A leucine on a loop of the target, next to a tyrosine, offers a binder a greasy patch to gather around. The target is a YopX protein domain-containing protein from Schleiferilactobacillus harbinensis, and the binder is a helical minibinder of 91 residues. Every structure and change in binding described here is a computed prediction, not an observation.

Target sequence: MRKIEFRGKDLDTGTSAKDSDWVYGLPRAVWDHGYEINGHQIDPSTLGQFTGLKDSKGAKIFEGDVIEFRMISYLDNVPRTGRVAIEWSNEDAGFVAGSYVLWKLIDQRGTVVIGNIYENMDLLEANHRME

Starting binder: GPVELTEAEEKNVLNAIKRIGGNKEDLLEMMSLTMQEIIDKQPALSPATKKRLKKELRREFRKFLKDNENPTPEEIMKEIKKGLKFIKKNL

Here is the predicted structure of the unmutated complex.
Amino acid sequence: MRKIEFRGKDLDTGTSAKDSDWVYGLPRAVWDHGYEINGHQIDPSTLGQFTGLKDSKGAKIFEGDVIEFRMISYLDNVPRTGRVAIEWSNEDAGFVAGSYVLWKLIDQRGTVVIGNIYENMDLLEANHRME
Amino acid sequence: GPVELTEAEEKNVLNAIKRIGGNKEDLLEMMSLTMQEIIDKQPALSPATKKRLKKELRREFRKFLKDNENPTPEEIMKEIKKGLKFIKKNL
């Protein structure tokens, strides 16, 4: 049976999406375009679905998560660490990890959730210098 | 040109193509990641443009692999080089 689970930032546990607690479950619509999960009003911009996949250490991977994995450049054969955010793709009708196939990353590259775009956007914006 | 493979890079990519063989999913991944690395090196491109180019090139490579049941390594390399020209056009 397909697993259906969502998460969202609880608006009552912090001052912003960055410092609010996650709540997990099934969302329901409430007044004025709001959403609740398990009776908690959530920040709708943080609503994300469980992808159905767990990382290499068994953590659930949700929409908006930032994952880290091993990779090797096809250009110079040098080992590198890759990072991507998990997004929904209408074109692919599924959750994507940038240009990577997510299940293969998990299987072959030691994939770990290291944060998410709501708390840790800097994990993606920290450019790797060529040094 | 500013978006070209060095001789060593071309050799490495060609060897990867030969190692992967006919596995279309692995070919799509290799072709797409090669473009991603080139795009990410371009400081003149905005993050939005980088994202758009990566998406467009992946779509083109998926179509190429769908339309060509048994592409030779040389045909795949040619498609990669078309991708490099596309990136150059957007600089």

At the start, the binder's first two helices surround the target's Tyr74 and Leu75, while its third helix pairs positive side chains with the target's Glu87, Glu91 and Asp92. All changes are made in the binder, and each variant is compared with the current lead, which begins as the starting design.

How does A16M with E29D compare with the current lead? It is predicted to bind less well. In helix 1, methionine rests against the target's Tyr74 as alanine did. In helix 2, Glu29 brushes the target's Tyr74, Ser99, Tyr100, Val101 and Lys104, whereas the shorter aspartate grazes only Lys104. Lost reach may be the cost, but the two changes cannot be separated.

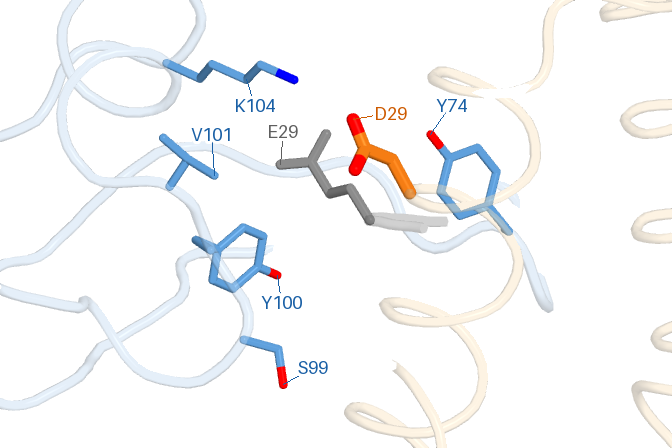
E29D near the target's Tyr74, Ser99, Tyr100, Val101 and Lys104, with the old side chain gray, the new one orange and the target's residues blue. Only one of the repeated predictions is pictured each time, with dashes for its possible hydrogen bonds; a bond that most other predictions lack is treated as absent in the text.

Does E60K leave binding unchanged? Yes, it is predicted to stay about the same. Neither glutamate nor lysine at this helix 3 position keeps in touch with the target, which probably explains why reversing the charge matters so little.

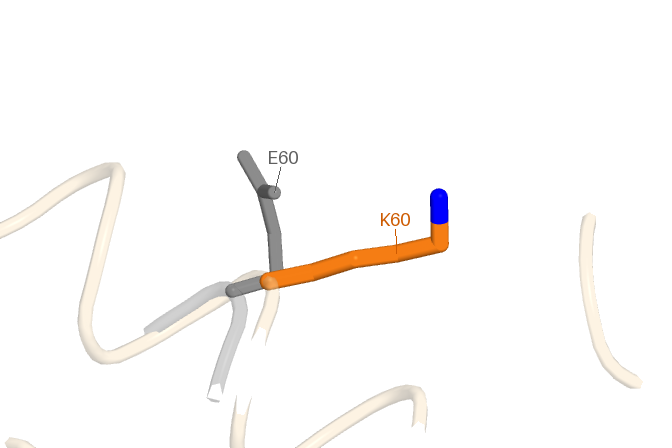
E60K, with no target residue close enough to be drawn.

How does R19E with E25S look for binding? Unremarkable, with little predicted change. Helix 1 gives up the faint touch of Arg19 on the target's Tyr74. In helix 2, Glu25 only skims the target's Val101 and Trp103, and serine instead hydrogen-bonds to Lys104. These small differences at the rim may cancel, or may simply count for little.

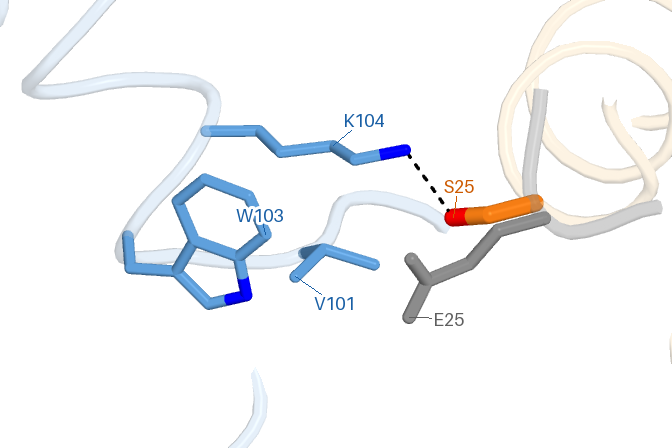
E25S beside the target's Val101, Trp103 and Lys104.

What's the likely effect of Q36D? A large gain in binding is predicted, and this variant becomes the current lead. Gln36 in helix 2 only brushes the target's Ser99 and Tyr100, but aspartate forms a hydrogen bond with Ser99. Meanwhile, the binder's Arg58 loses its bond to that serine's backbone. A short, charged acceptor seems to suit this spot better than a longer, more flexible amide.

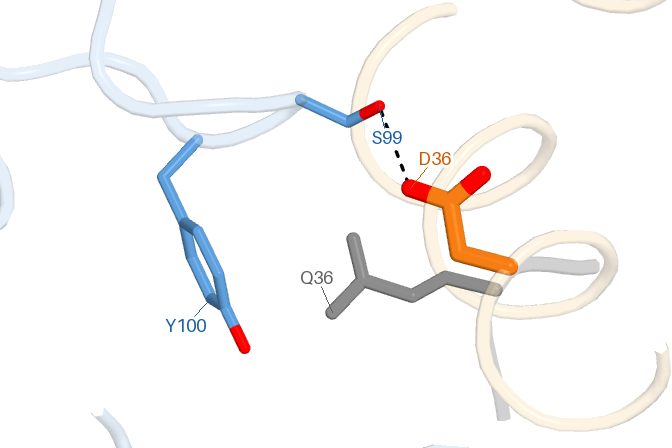
Q36D next to the target's Ser99 and Tyr100.

Could E9M with E25S give the binder a tighter hold? No, the modelled hold stays similar. Methionine in helix 1 leans on the target's Leu75 just as glutamate did, so a greasier side chain finds no new partner. Serine gives up the contact Glu25 now has with the target's Val101, while the binder's Glu29 gains a salt bridge to Lys104, perhaps compensating.

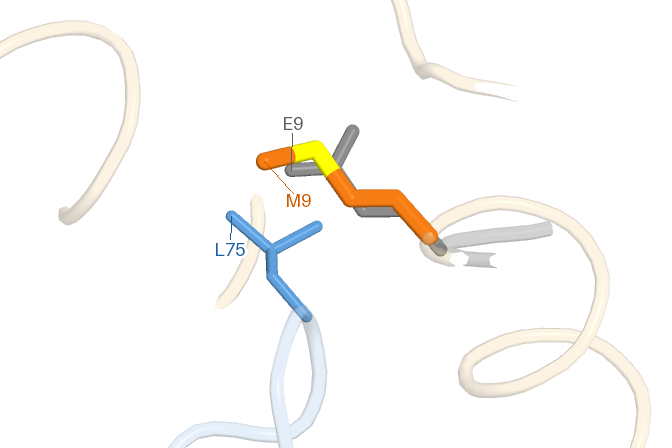
E9M against the target's Leu75.

Does E9Q with N12E raise binding? It doesn't; predicted binding is flat. Glutamine keeps position 9 against the target's Leu75. Asn12, also in helix 1, touches Leu75 and hydrogen-bonds to its backbone and to the target's Asn77. Glutamate loses those bonds but lies against Leu75 and Asp76, so the bonds appear dispensable, at least in this pairing.

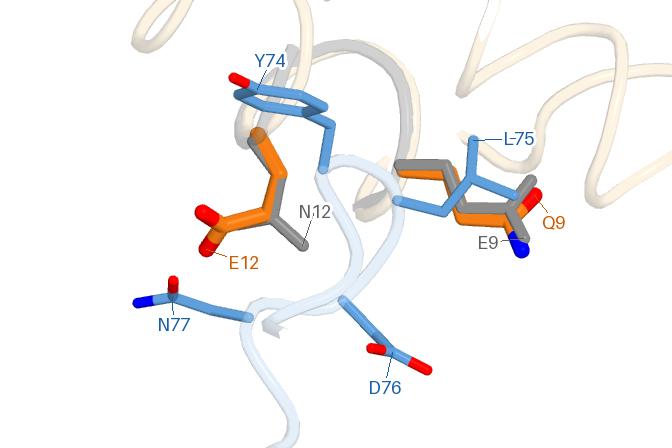
N12E and E9Q beside the target's Tyr74, Leu75, Asp76 and Asn77.

How does A16F with E37R measure up to the current lead? It is predicted to fall far short, and the model cannot place it reliably on the target. In the lead, Ala16 sits against the target's Tyr74, while Glu37 in helix 2 hydrogen-bonds to Ser73, touches Leu75 and pairs with Arg80, despite lying near the like-charged Asp76. Phenylalanine may crowd the tyrosine, and arginine may repel Arg80; either could be responsible.

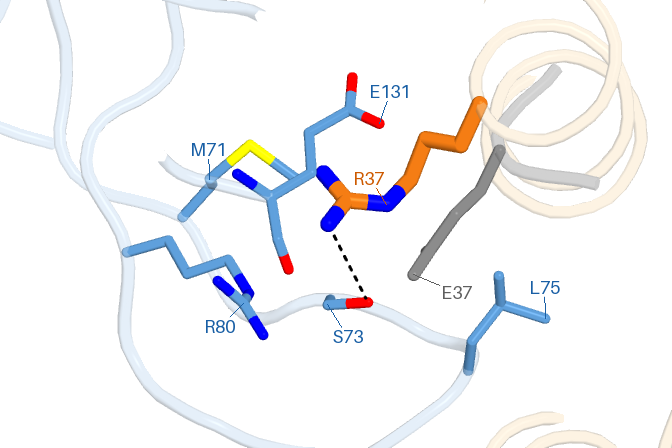
E37R among the target's Met71, Ser73, Leu75, Arg80 and Glu131.

Does E37Q with K55G leave binding unchanged? No, computed binding goes down. Glutamine keeps the contacts with the target's Ser73 and Leu75 and removes the like charge near Asp76, but forfeits the salt bridge to Arg80. Position 55 stays clear of the target, though glycine could loosen helix 3. The binder's Glu29 also loses a hydrogen bond that the current lead makes to the target's Val101 backbone. New contacts from the binder's Arg58 and Arg59 apparently do not make up the difference.

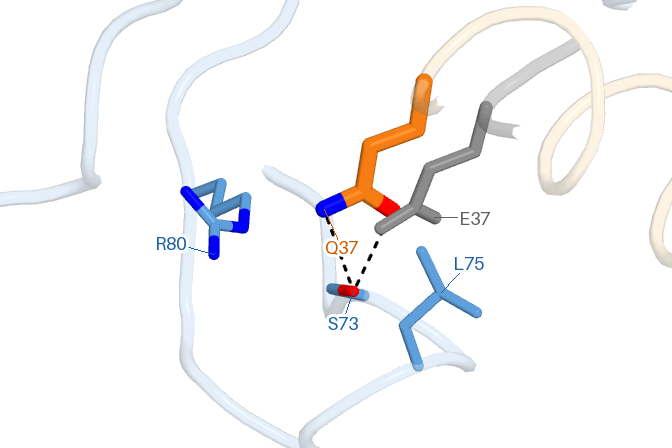
E37Q near the target's Ser73, Leu75 and Arg80.

How does R58I with R59A look for binding? Poor; predicted binding deteriorates. In helix 3, isoleucine settles against the target's Ser99, which Arg58 only grazed, but alanine abandons the salt bridge from Arg59 to the target's Glu91. The binder's Arg62 loses Glu91 too, Glu29 loses its backbone bond, and Leu33 leaves the target's Ser99. Removing positive charge opposite an acidic loop is a plausible cause.

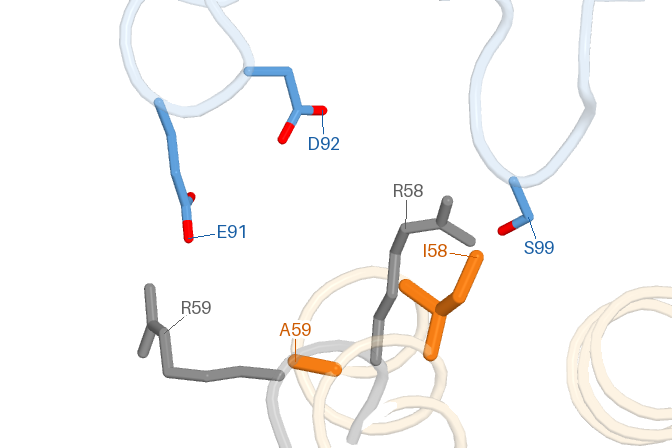
R58I and R59A facing the target's Glu91, Asp92 and Ser99.

What's the likely effect of N12V with I38F? A loss in binding is expected. Valine touches the target's Leu75 and Asp76 but cannot make asparagine's hydrogen bonds. Phenylalanine in helix 2 meets Leu75 as isoleucine did. Since the glutamate variant shed the same bonds without evident cost, a nonpolar group beside Asp76 or extra bulk at position 38 is the likelier explanation.

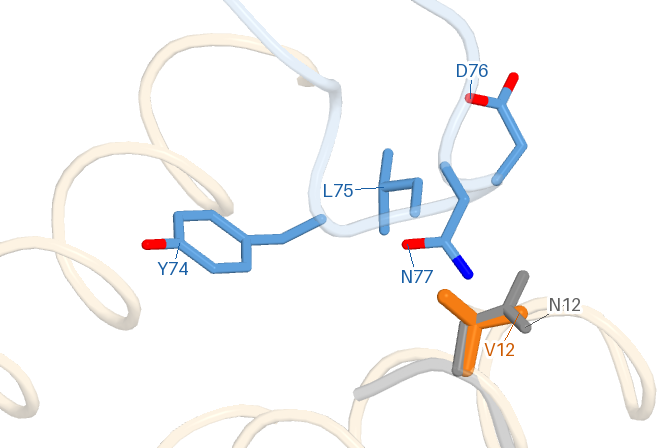
N12V beside the target's Tyr74, Leu75, Asp76 and Asn77.

Could E29Y give the binder a tighter hold? No, the predicted hold is looser. Glu29 lies along the target's Tyr100 and Val101 and hydrogen-bonds to the Val101 backbone. Tyrosine keeps Tyr100 but trades Val101 for contact and a hydrogen bond with Arg109. Elsewhere, the binder's Arg58 regains the target's Ser99 backbone while Leu33 slips off that serine. Glutamate's length and charge seem to fit this loop better.

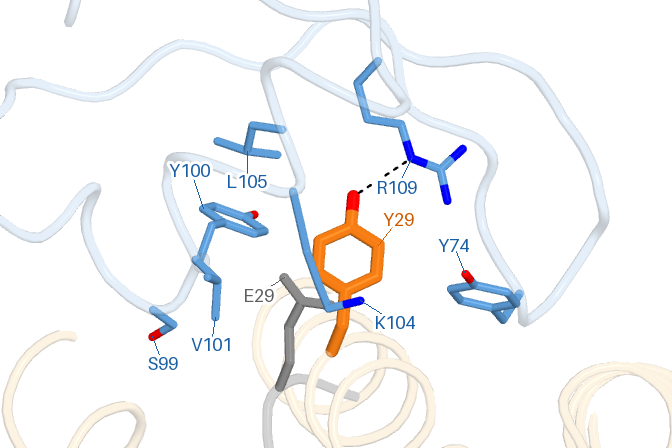
E29Y among the target's Tyr74, Ser99, Tyr100, Val101, Lys104, Leu105 and Arg109.

Does N12F with E29V raise binding? It doesn't; it is expected to lower it. Phenylalanine spreads over the target's Leu75, Asp76 and Asn77 without hydrogen bonding. Valine only just reaches the target's Ser99 and Val101 and loses the backbone bond. Both changes swap a polar partner for a nonpolar one, and either may contribute.

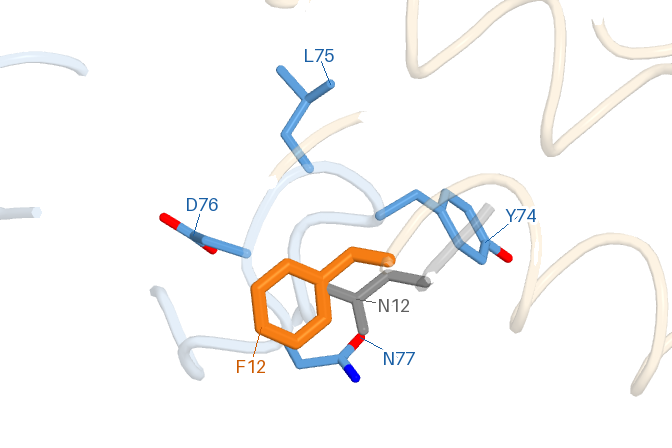
N12F against the target's Tyr74, Leu75, Asp76 and Asn77.

How does N12F alone compare with the current lead? It is predicted to bind far less well, and no dependable bound arrangement emerges. A large ring in place of Asn12 seems ill suited to the polar edge formed by the target's Leu75 backbone, Asp76 and Asn77. The contacts do not explain why it fares worse alone than with E29V.

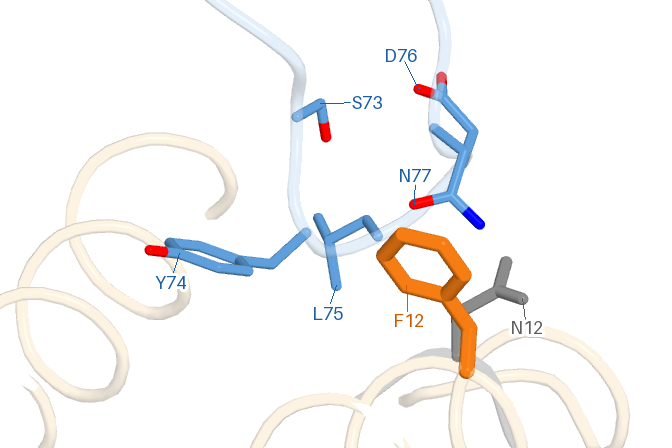
N12F laid onto the earlier design's pose, near the target's Ser73, Tyr74, Leu75, Asp76 and Asn77.

Does T34K leave binding unchanged? No, predicted binding drops sharply, and the binder's position on the target becomes uncertain. Thr34 in helix 2 sits against the target's Leu75. Lysine would bring a long, charged side chain into this greasy patch, where it would probably struggle to find room or water.

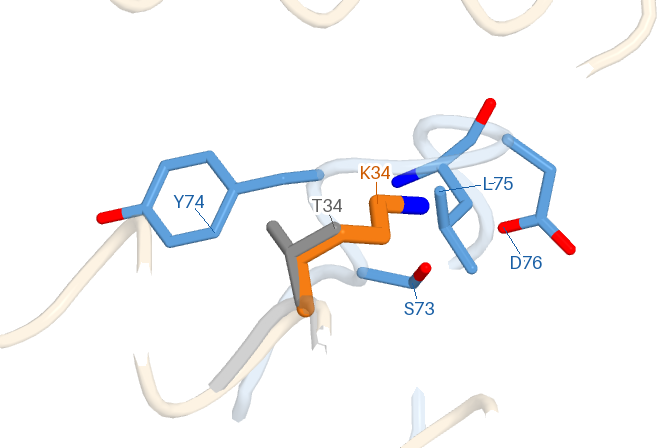
T34K laid onto the earlier design's pose, near the target's Ser73, Tyr74, Leu75 and Asp76.

How does T34I with T49E look for binding? Promising: predicted binding improves, and both changes carry forward into the current lead. Isoleucine is branched like threonine but fully nonpolar, and it contacts the target's Tyr74 as well as Leu75. Position 49 in helix 3 stays away from the target, while the binder's Glu25 gains a salt bridge to the target's Lys104. Better hydrophobic packing is the natural inference, though neither change is tested alone.

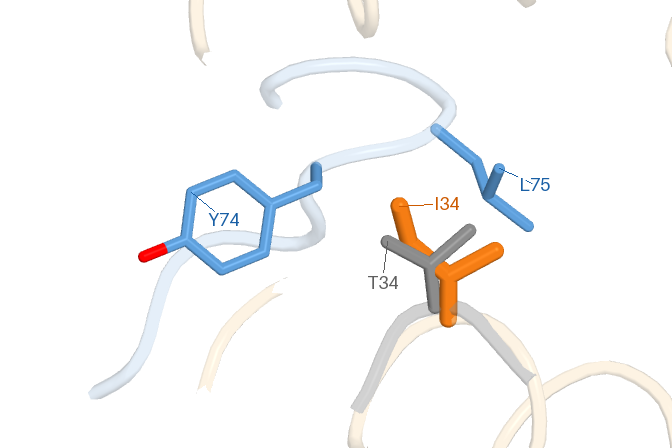
T34I against the target's Tyr74 and Leu75.

What's the likely effect of S32T? A loss in binding is predicted. Serine and threonine at this helix 2 position both merely skim the target's Ser99, so the local contacts do not explain it. The salt bridge from the binder's Glu25 to the target's Lys104 disappears, perhaps reflecting a small shift in the helix.

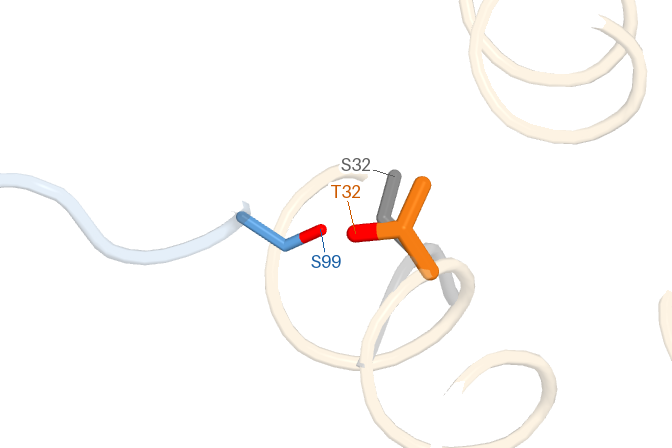
S32T near the target's Ser99.

Could L33K give the binder a tighter hold? No, the modelled hold is much looser. Leu33 in helix 2 nestles against the target's Tyr74, Ser99 and Tyr100. Lysine still reaches both tyrosines but leaves Ser99, and the binder's Glu29 loses its backbone bond. The binder's Glu37 recovers a salt bridge to the target's Arg80, absent from the current lead, but that is probably poor compensation for putting a charge between aromatic rings.

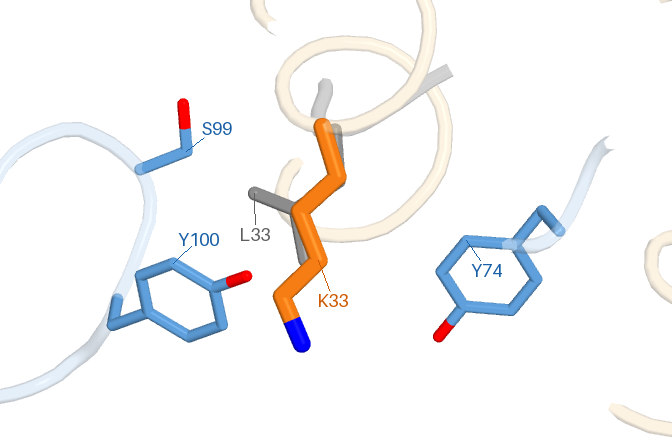
L33K among the target's Tyr74, Ser99 and Tyr100.

Does E25Q with R62K raise binding? It doesn't; computed binding is about flat. Glutamine stays against the target's Val101 but drops the salt bridge to Lys104. In helix 3, lysine keeps arginine's pairing with the target's Asp92 but not with Glu91. These outer salt bridges appear expendable, perhaps because the binder's Asp26 and Arg59 can serve the same partners.

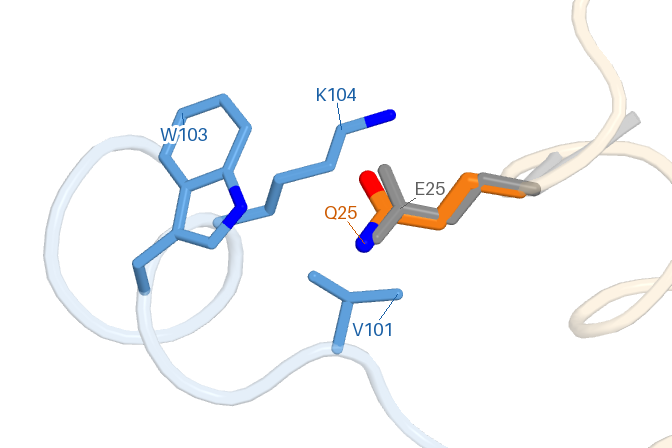
E25Q beside the target's Val101, Trp103 and Lys104.

Which design comes out best? The one carrying Q36D, T34I and T49E. It is predicted to bind far better than the start, and its interface is modelled with confidence.

Final binder: GPVELTEAEEKNVLNAIKRIGGNKEDLLEMMSLIMDEIIDKQPALSPAEKKRLKKELRREFRKFLKDNENPTPEEIMKEIKKGLKFIKKNL

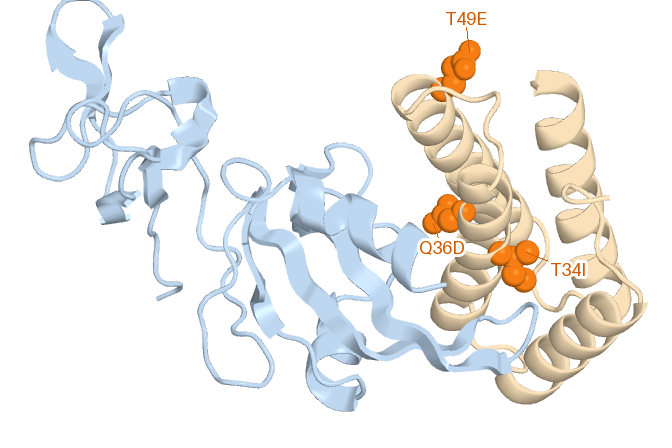
The whole final complex, with the target pale blue, the binder pale orange and the side chains that differ from the start as orange spheres.

What does this target want from a binder? The predictions favor a nonpolar center on helix 2, with Leu33 against the target's Tyr74 and Tyr100 and Ile34 against Tyr74 and Leu75, flanked by the binder's Ala16, Met30 and Ile38. Around it they favor acidic binder residues: Asp36 for the target's Ser99, Glu29 for the Val101 backbone, and Glu37 for Ser73. Position 12 does best with a polar side chain, and helix 3 with positive charge facing the target's Glu91 and Asp92. Binder positions 9, 19, 25 and 60 appear tolerant.

The predictions weigh most clearly against lysine at binder position 33 or 34, an aromatic ring at 12 or 29, and threonine at 32. They also lean against added bulk at 16 or 38, loss of the acid at 37, and removal of the arginines at 58 and 59, though that evidence comes only from paired changes.